The target is a reductase C-terminal domain-containing protein from Sphingopyxis.

Target sequence: MLNGANANARTAMAGISSGANELSLRGDPATGAFSVFCFRDRRLLAVESVNRPQDQRAARKLILTQGLTPDQARDEDADLRAITAVRQECIGA

Starting binder, a nanobody numbered sequentially along its chain: QVQLQESGGGLVQAGGSLRLSCAASGTLPKLNLMGWYRQAPGKERELVASIFNGGSTKYADSVKGRFTISRDNAKNTVYLQMNSLKPEDTAVYYCAVLQIDSLGGLKYYQYWGQGTQVTVSS

The two are predicted to dock like this:
């Protein structure tokens, strides 16, 4: 069983995580692909990702629209892009 | 470097309970995630439960309502209370720690315990 750093991981951040008081894990660190969704009082502040570009593609819109809950963030069956598409259409209409 | 020591595994009849413990040696950074994985013979290792140092938890669907993860941050120890055990819970259970370091770019470090056998007889 290997221990140590994963230096070649693709990493990305959206938002600023200072002030977060609730974290949700999406994905599985054992696979090397996961995101940490950072909330304050259930409002999404930031998304920090390792090898999950799909989470980052949705992250900015999710932060702007604030429709994502901590439960949805940790639920890998929830389609983050569908959530952003519905929220963006509602805002625009 | 972090070393992990699991304990609490064993043989139990279906419907029974076990409590696993895992103590981490050394200092853990501000952002860390402790958890339990399991691997049955011929199967891939799967996440059972995880808990951030701030208390947020995640569970596999197959264990929700039966297993509870908790941690004592002062002792850097994570616990898994396993109730209503079923034969399909039989596996080697591994403690894991994920450390996240954002200095100079996002990096992560993952450490694994040696594993503890849980066997649930019918």
């Amino acid at each position: 069983m290997l221990n140590g750093a994963n230096a070649n991981a693709r990493t990305a951040m959206a938002g600023i995580s200072s002030g977060a008081n609730e974290l949700s894990l999406r994905g599985d660190p054992a696979t090397g692909a996961f995101s940490v969704f950072c909330f304050r009082d259930r409002r999404l502040l930031a998304v920090e990702s390792v090898n999950r570009p799909q989470d980052q593609r949705a992250a900015r819109k999710l932060i702007l629209t604030q429709g994502l809950t901590p439960d949805q963030a940790r639920d890998e069956d929830a389609d983050l892009r569908a959530i952003t598409a519905v929220r963006q259409e509602c805002i625009g209409a | 470097q972090v070393q992990l020591q699991e304990s609490g595994g064993g043989l139990v009849q279906a419907g029974g309970s076990l409590r696993l413990s895992c103590a981490a040696s050394g200092t853990l950074p501000k952002l860390n995630l402790m958890g339990w994985y399991r691997q049955a013979p011929g199967k891939e290792r799967e996440l059972v439960a995880s808990i951030f140092n701030g208390g947020s938890t995640k569970y596999a669907d197959s264990v929700k309502g039966r297993f509870t993860i908790s941690r004592d941050n002062a002792k850097n120890t994570v616990y898994l209370q396993m109730n209503s055990l079923k034969p399909e819970d039989t596996a080697v259970y591994y403690c894991a720690v994920l450390q996240i370091d954002s200095l100079g770019g996002l990096k992560y470090y993952q450490y694994w315990g040696q594993g503890t056998q849980v066997t649930v007889s019918s």

All structures and outcomes here come from computer predictions, not laboratory measurements.

## Design 1: position 109

The mutation is Y to K at position 109, in the binder's CDR3 loop. The starting design cannot be placed reliably on the target, so Y109 has no known partners. Could this cost the binder some predicted grip?

Result: No, the predicted grip tightens, and this becomes the working design. K109 rests against target N3. A flexible, polar side chain may suit that spot better than a ring.

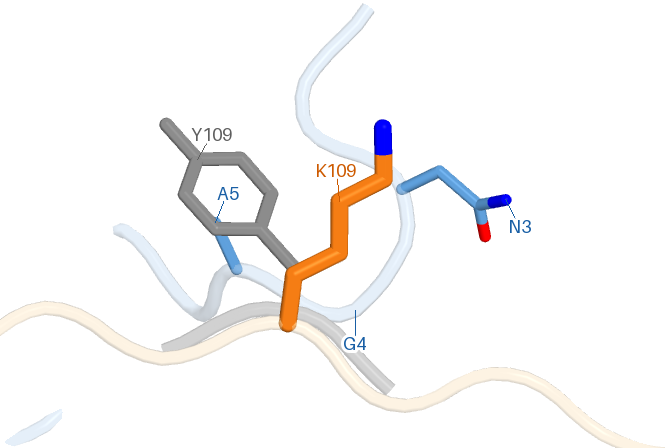
Y to K at position 109 near target N3, G4 and A5, with the old side chain gray, the new one orange and the target blue. Dashes in these pictures mark polar contacts in a single prediction; the discussion ignores those that don't recur across predictions.

## Design 2: position 110

In CDR3, Q110 lies against target P29 and hydrogen-bonds to the backbone of target A30. Suppose Q to L at position 110 were present. Would the modelled binder be poorer?

Result: No, a better one is predicted, and the mutation is kept. L110 only grazes target L2, P29 and A30, nonpolar neighbours that may suit leucine. The gain could also come from elsewhere, as binder L103 and G104 now reach target E48.

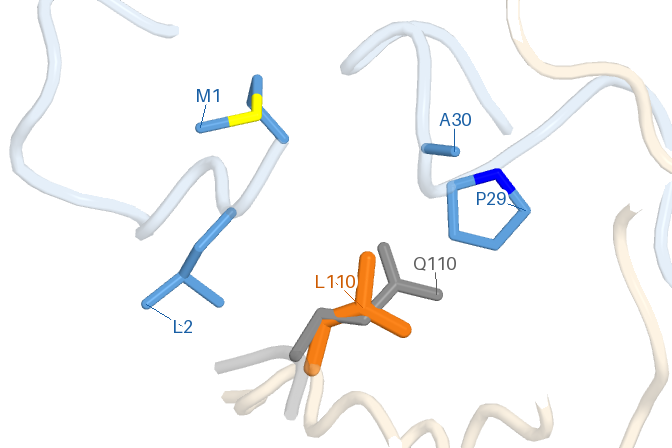
Q to L at position 110, with target L2, P29 and A30.

## Design 3: position 56

In CDR2, S56 hydrogen-bonds to target R74. Is predicted binding lost with S to W at position 56?

Result: Yes, predicted binding declines, so the working design keeps serine. W56 touches target E22, L23, S24 and R74 and bonds to L23's backbone. However, the binder shifts and its L103 leaves target S17 and E48. The bulky ring probably disturbs more than it adds.

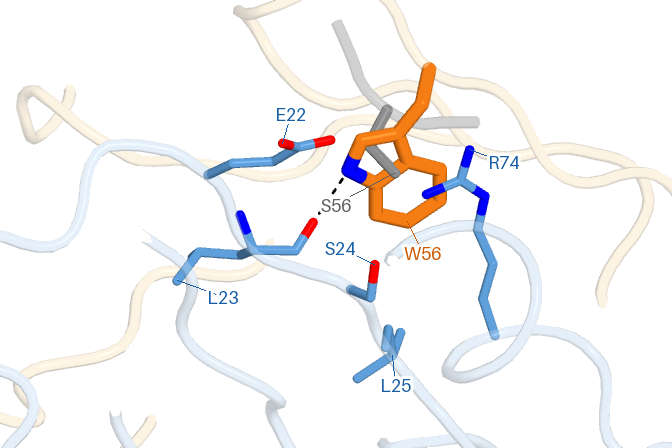
S to W at position 56, with target E22, L23, S24 and R74.

## Design 4: position 50

S50, in CDR2, only brushes target L25. Is S to A at position 50 a good or bad idea for predicted binding?

Result: A bad idea; predicted binding drops sharply, and serine stays. A50 makes no lasting target contact, and the backbone of binder G105 and L106 loses its bonds to target E48. Serine's hydroxyl may support the binder's own shape, though the contacts do not show how.

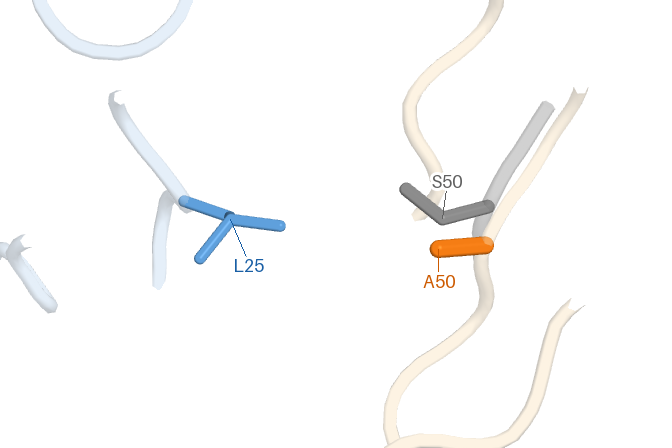
S to A at position 50, with target L25.

## Design 5: position 108

In CDR3, Y108 sits against target G4, F34 and V50. Does Y to P at position 108 enhance predicted affinity over the working design?

Result: No, predicted affinity is greatly diminished, and tyrosine stays. The binder no longer settles in a reliable position. Losing tyrosine's side chain is a likely cause, and proline may also constrain the loop.

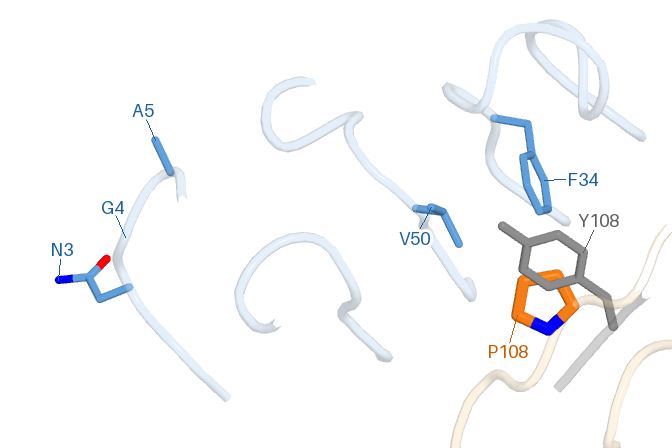
Y to P at position 108, with target G4, F34 and V50.

## Design 6: position 50

Binder S50 still just skims target L25. Could S to L at position 50 cost some predicted grip?

Result: Yes, the predicted grip loosens greatly, and the mutation is dropped. No dependable binding arrangement emerges. With smaller and larger nonpolar residues both faring badly, this position seems to need serine's small polar group.

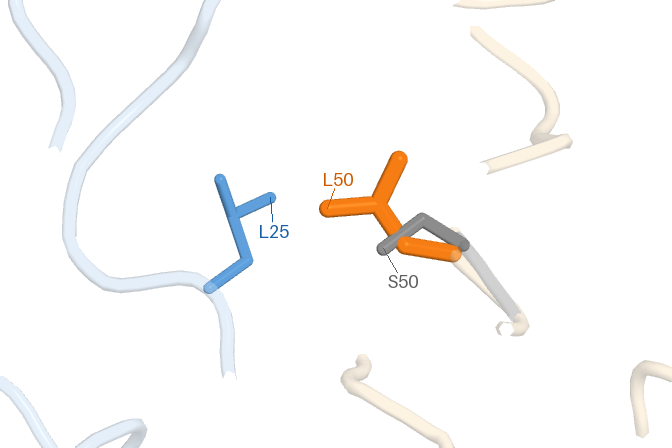
S to L at position 50, laid onto the earlier design's pose, with target L25.

## Design 7: position 106

In CDR3, L106 touches target F34 and E48, and its backbone hydrogen-bonds to E48. With L to F at position 106, would the modelled binder be poorer?

Result: Yes, a poorer one is predicted, so leucine remains. F106 adds contact with target V50, but the backbone bonds from binder positions 104 and 106 to target E48 disappear. A rigid ring probably seats the loop less well.

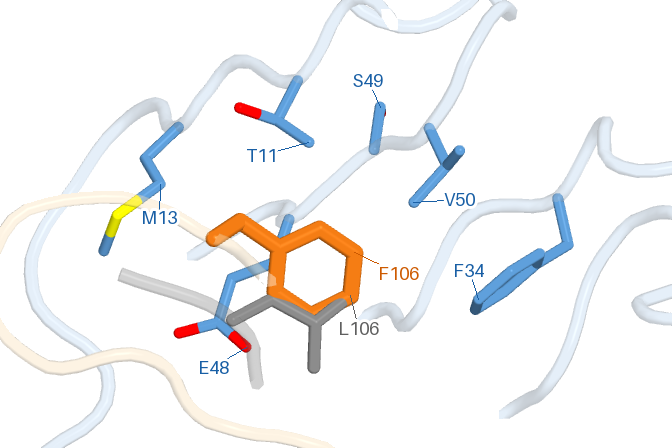
L to F at position 106, with target F34, E48 and V50.

## Design 8: position 104

The backbone of G104, in CDR3, hydrogen-bonds to target S17 and E48. Is predicted binding lost with G to R at position 104?

Result: No, predicted binding is gained, and this becomes the working design. R104 gives up those bonds and lies against target M13, which arginine's long hydrocarbon stem may suit. Binder L103 gains target V36, binder L106 gains target S49, and framework Y37 bonds to the backbone of target A30. The benefit is probably spread across the interface.

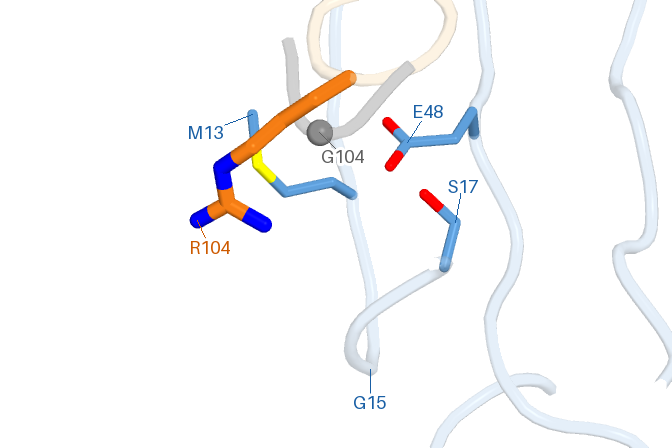
G to R at position 104, with target M13, S17 and E48.

## Design 9: position 52

In CDR2, F52 covers target L23, S24, L25 and V36. Is F to Y at position 52 a good or bad idea for predicted binding?

Result: A bad idea; predicted binding falls steeply, and phenylalanine stays. Y52 bonds to the backbone of target N21 and touches target E22 and L23, abandoning the rest of the patch. The added hydroxyl probably fits poorly on this largely nonpolar surface.

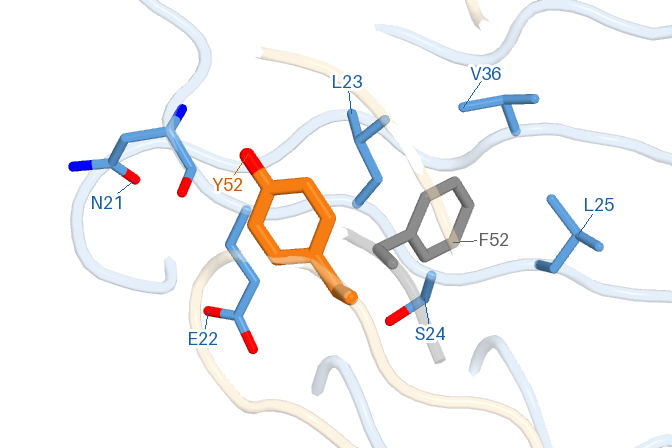
F to Y at position 52, with target N21, L23, L25 and V36.

## Design 10: position 56

Binder S56 now hydrogen-bonds to the backbone of target L23. In this setting, does S to W at position 56 enhance predicted affinity?

Result: No, predicted affinity is diminished, and serine is retained. W56 leans on target R74 without making the L23 bond, and binder L33 loses target L25. Tryptophan again seems too bulky.

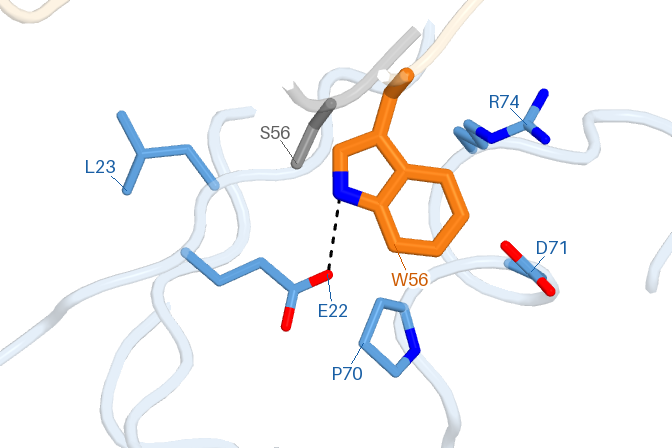
S to W at position 56, with target E22, L23 and R74.

## Design 11: position 52

Binder F52 spans target L23, S24, L25 and V36. Could F to L at position 52 cost some predicted grip?

Result: Yes, the predicted grip loosens, so the working design stands. L52 reaches only target L23. Being nonpolar is apparently not enough: the patch seems to favor a full ring without a polar tip.

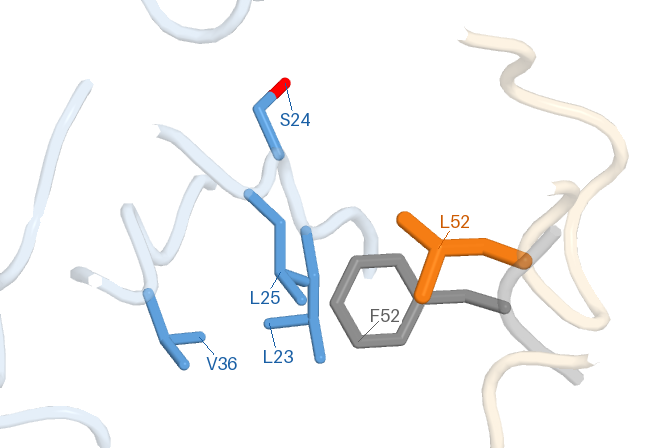
F to L at position 52, with target L23, S24, L25 and V36.

## Design 12: position 108

Binder Y108 now rests on target F34. Suppose Y to F at position 108 were present. Would the modelled binder be poorer?

Result: Yes, a far poorer one is predicted, and the mutation is set aside. F108 touches target G4, F34 and V50, but the binder moves and its L103 loses target V36 and C38. The missing hydroxyl appears important, although no hydrogen bond to the target explains why.

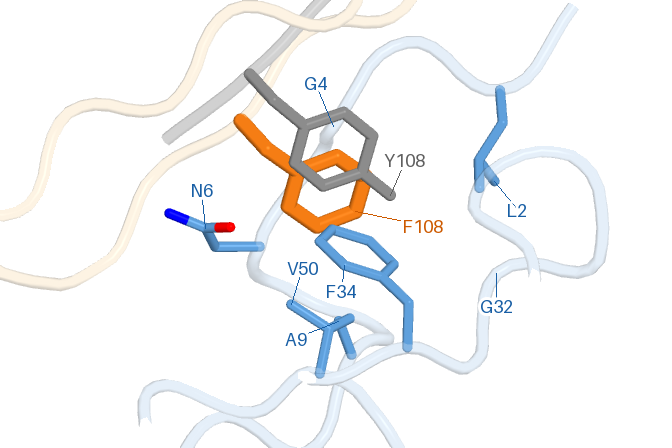
Y to F at position 108, with target G4, F34 and V50.

## Design 13: position 108

Target F34 remains the partner of binder Y108. Is predicted binding lost with Y to L at position 108?

Result: Yes, predicted binding declines severely, and tyrosine stays. The variant cannot be placed with confidence. Proline, phenylalanine and leucine all lack tyrosine's hydroxyl-bearing ring, suggesting that the whole side chain matters.

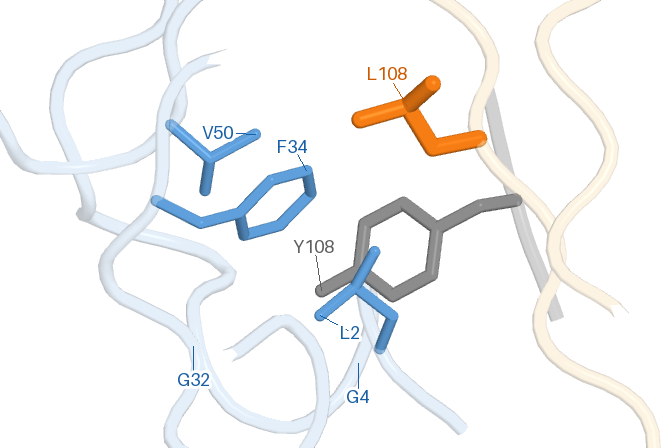
Y to L at position 108, with target G4, F34 and V50.

## Design 14: position 33

In CDR1, L33 presses against target L25. Is L to I at position 33 a good or bad idea for predicted binding?

Result: A bad idea; predicted binding drops a long way, so leucine is kept. I33 still touches target L25, but binder F52 loses target S24 and L25. Isoleucine branches closer to the backbone and may nudge that ring aside.

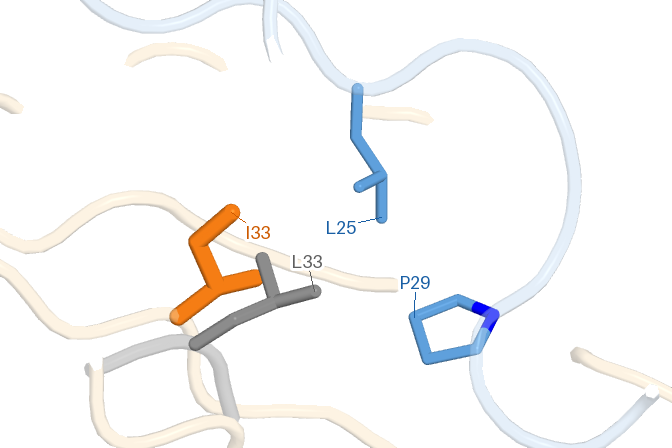
L to I at position 33, with target L25 and P29.

## Design 15: position 58

In CDR2, K58 lies along target L25, hydrogen-bonds to the backbone of target G27 and forms a salt bridge with target E76. Does K to S at position 58 enhance predicted affinity?

Result: No, predicted affinity is much diminished, and lysine stays. S58 merely grazes target R74, and the binder shifts. Serine lacks the length and positive charge that probably anchor this region.

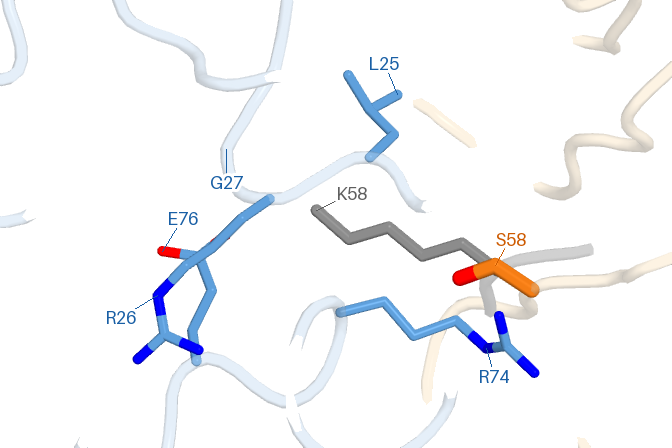
K to S at position 58, with target L25, G27, R74 and E76.

## Design 16: position 106

Binder L106 now nestles among target F34, V36, E48, S49 and V50. Could L to Y at position 106 cost some predicted grip?

Result: Yes, the predicted grip loosens greatly, and leucine remains. Y106 touches only target T11, while binder L103 loses target V36 and C38, and binder R104 loses target M13. As with phenylalanine, a ring seems to fit this site poorly.

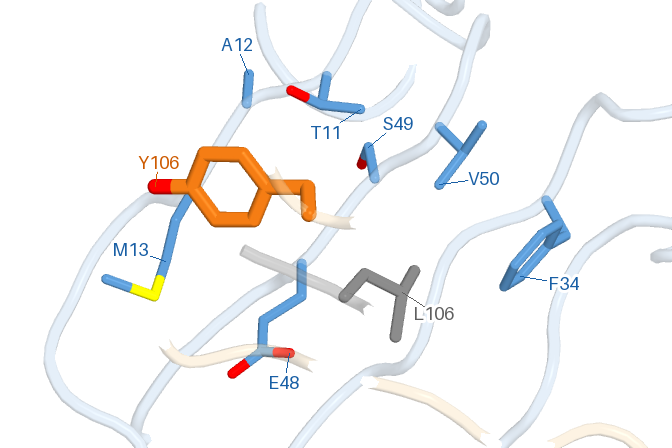
L to Y at position 106, with target T11, F34, E48 and V50.

## What the predictions favor

Design 8 is the best overall, carrying Y to K at position 109, Q to L at position 110 and G to R at position 104. It is predicted to bind far better than the start, with moderate confidence in the modelled interface.

Final sequence: QVQLQESGGGLVQAGGSLRLSCAASGTLPKLNLMGWYRQAPGKERELVASIFNGGSTKYADSVKGRFTISRDNAKNTVYLQMNSLKPEDTAVYYCAVLQIDSLRGLKYKLYWGQGTQVTVSS

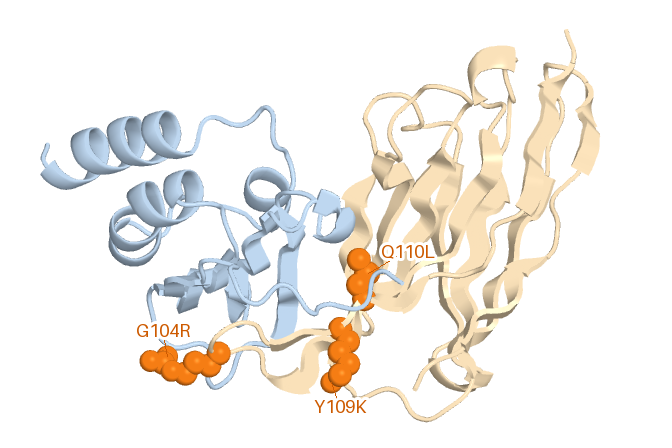
The final complex, with the target pale blue, the binder pale orange and side chains that differ from the start as orange spheres.

The predictions favor closely fitted nonpolar side chains on the target's strands. Binder L33 and F52 cover target L25, while binder L103 and L106 cover the surface around target V36 and E48. Tyrosine is preferred at binder position 108, beside target F34.

Around this core, the models favor binder K58 reaching target G27 and E76, binder R104 on target M13, and binder L110 by target A30. Binder Y37 and G105 add hydrogen bonds to target D28 and E48 respectively. Small, polar serine suits binder positions 50 and 56, and lysine outperforms tyrosine at 109.

In the binder, the predictions argue against rings at 56 or 106, nonpolar residues at 50 and a short, uncharged residue at 58. They also discourage seemingly mild swaps at 33, 52 and 108, where moving a branch or adding or removing a hydroxyl disrupts contacts elsewhere.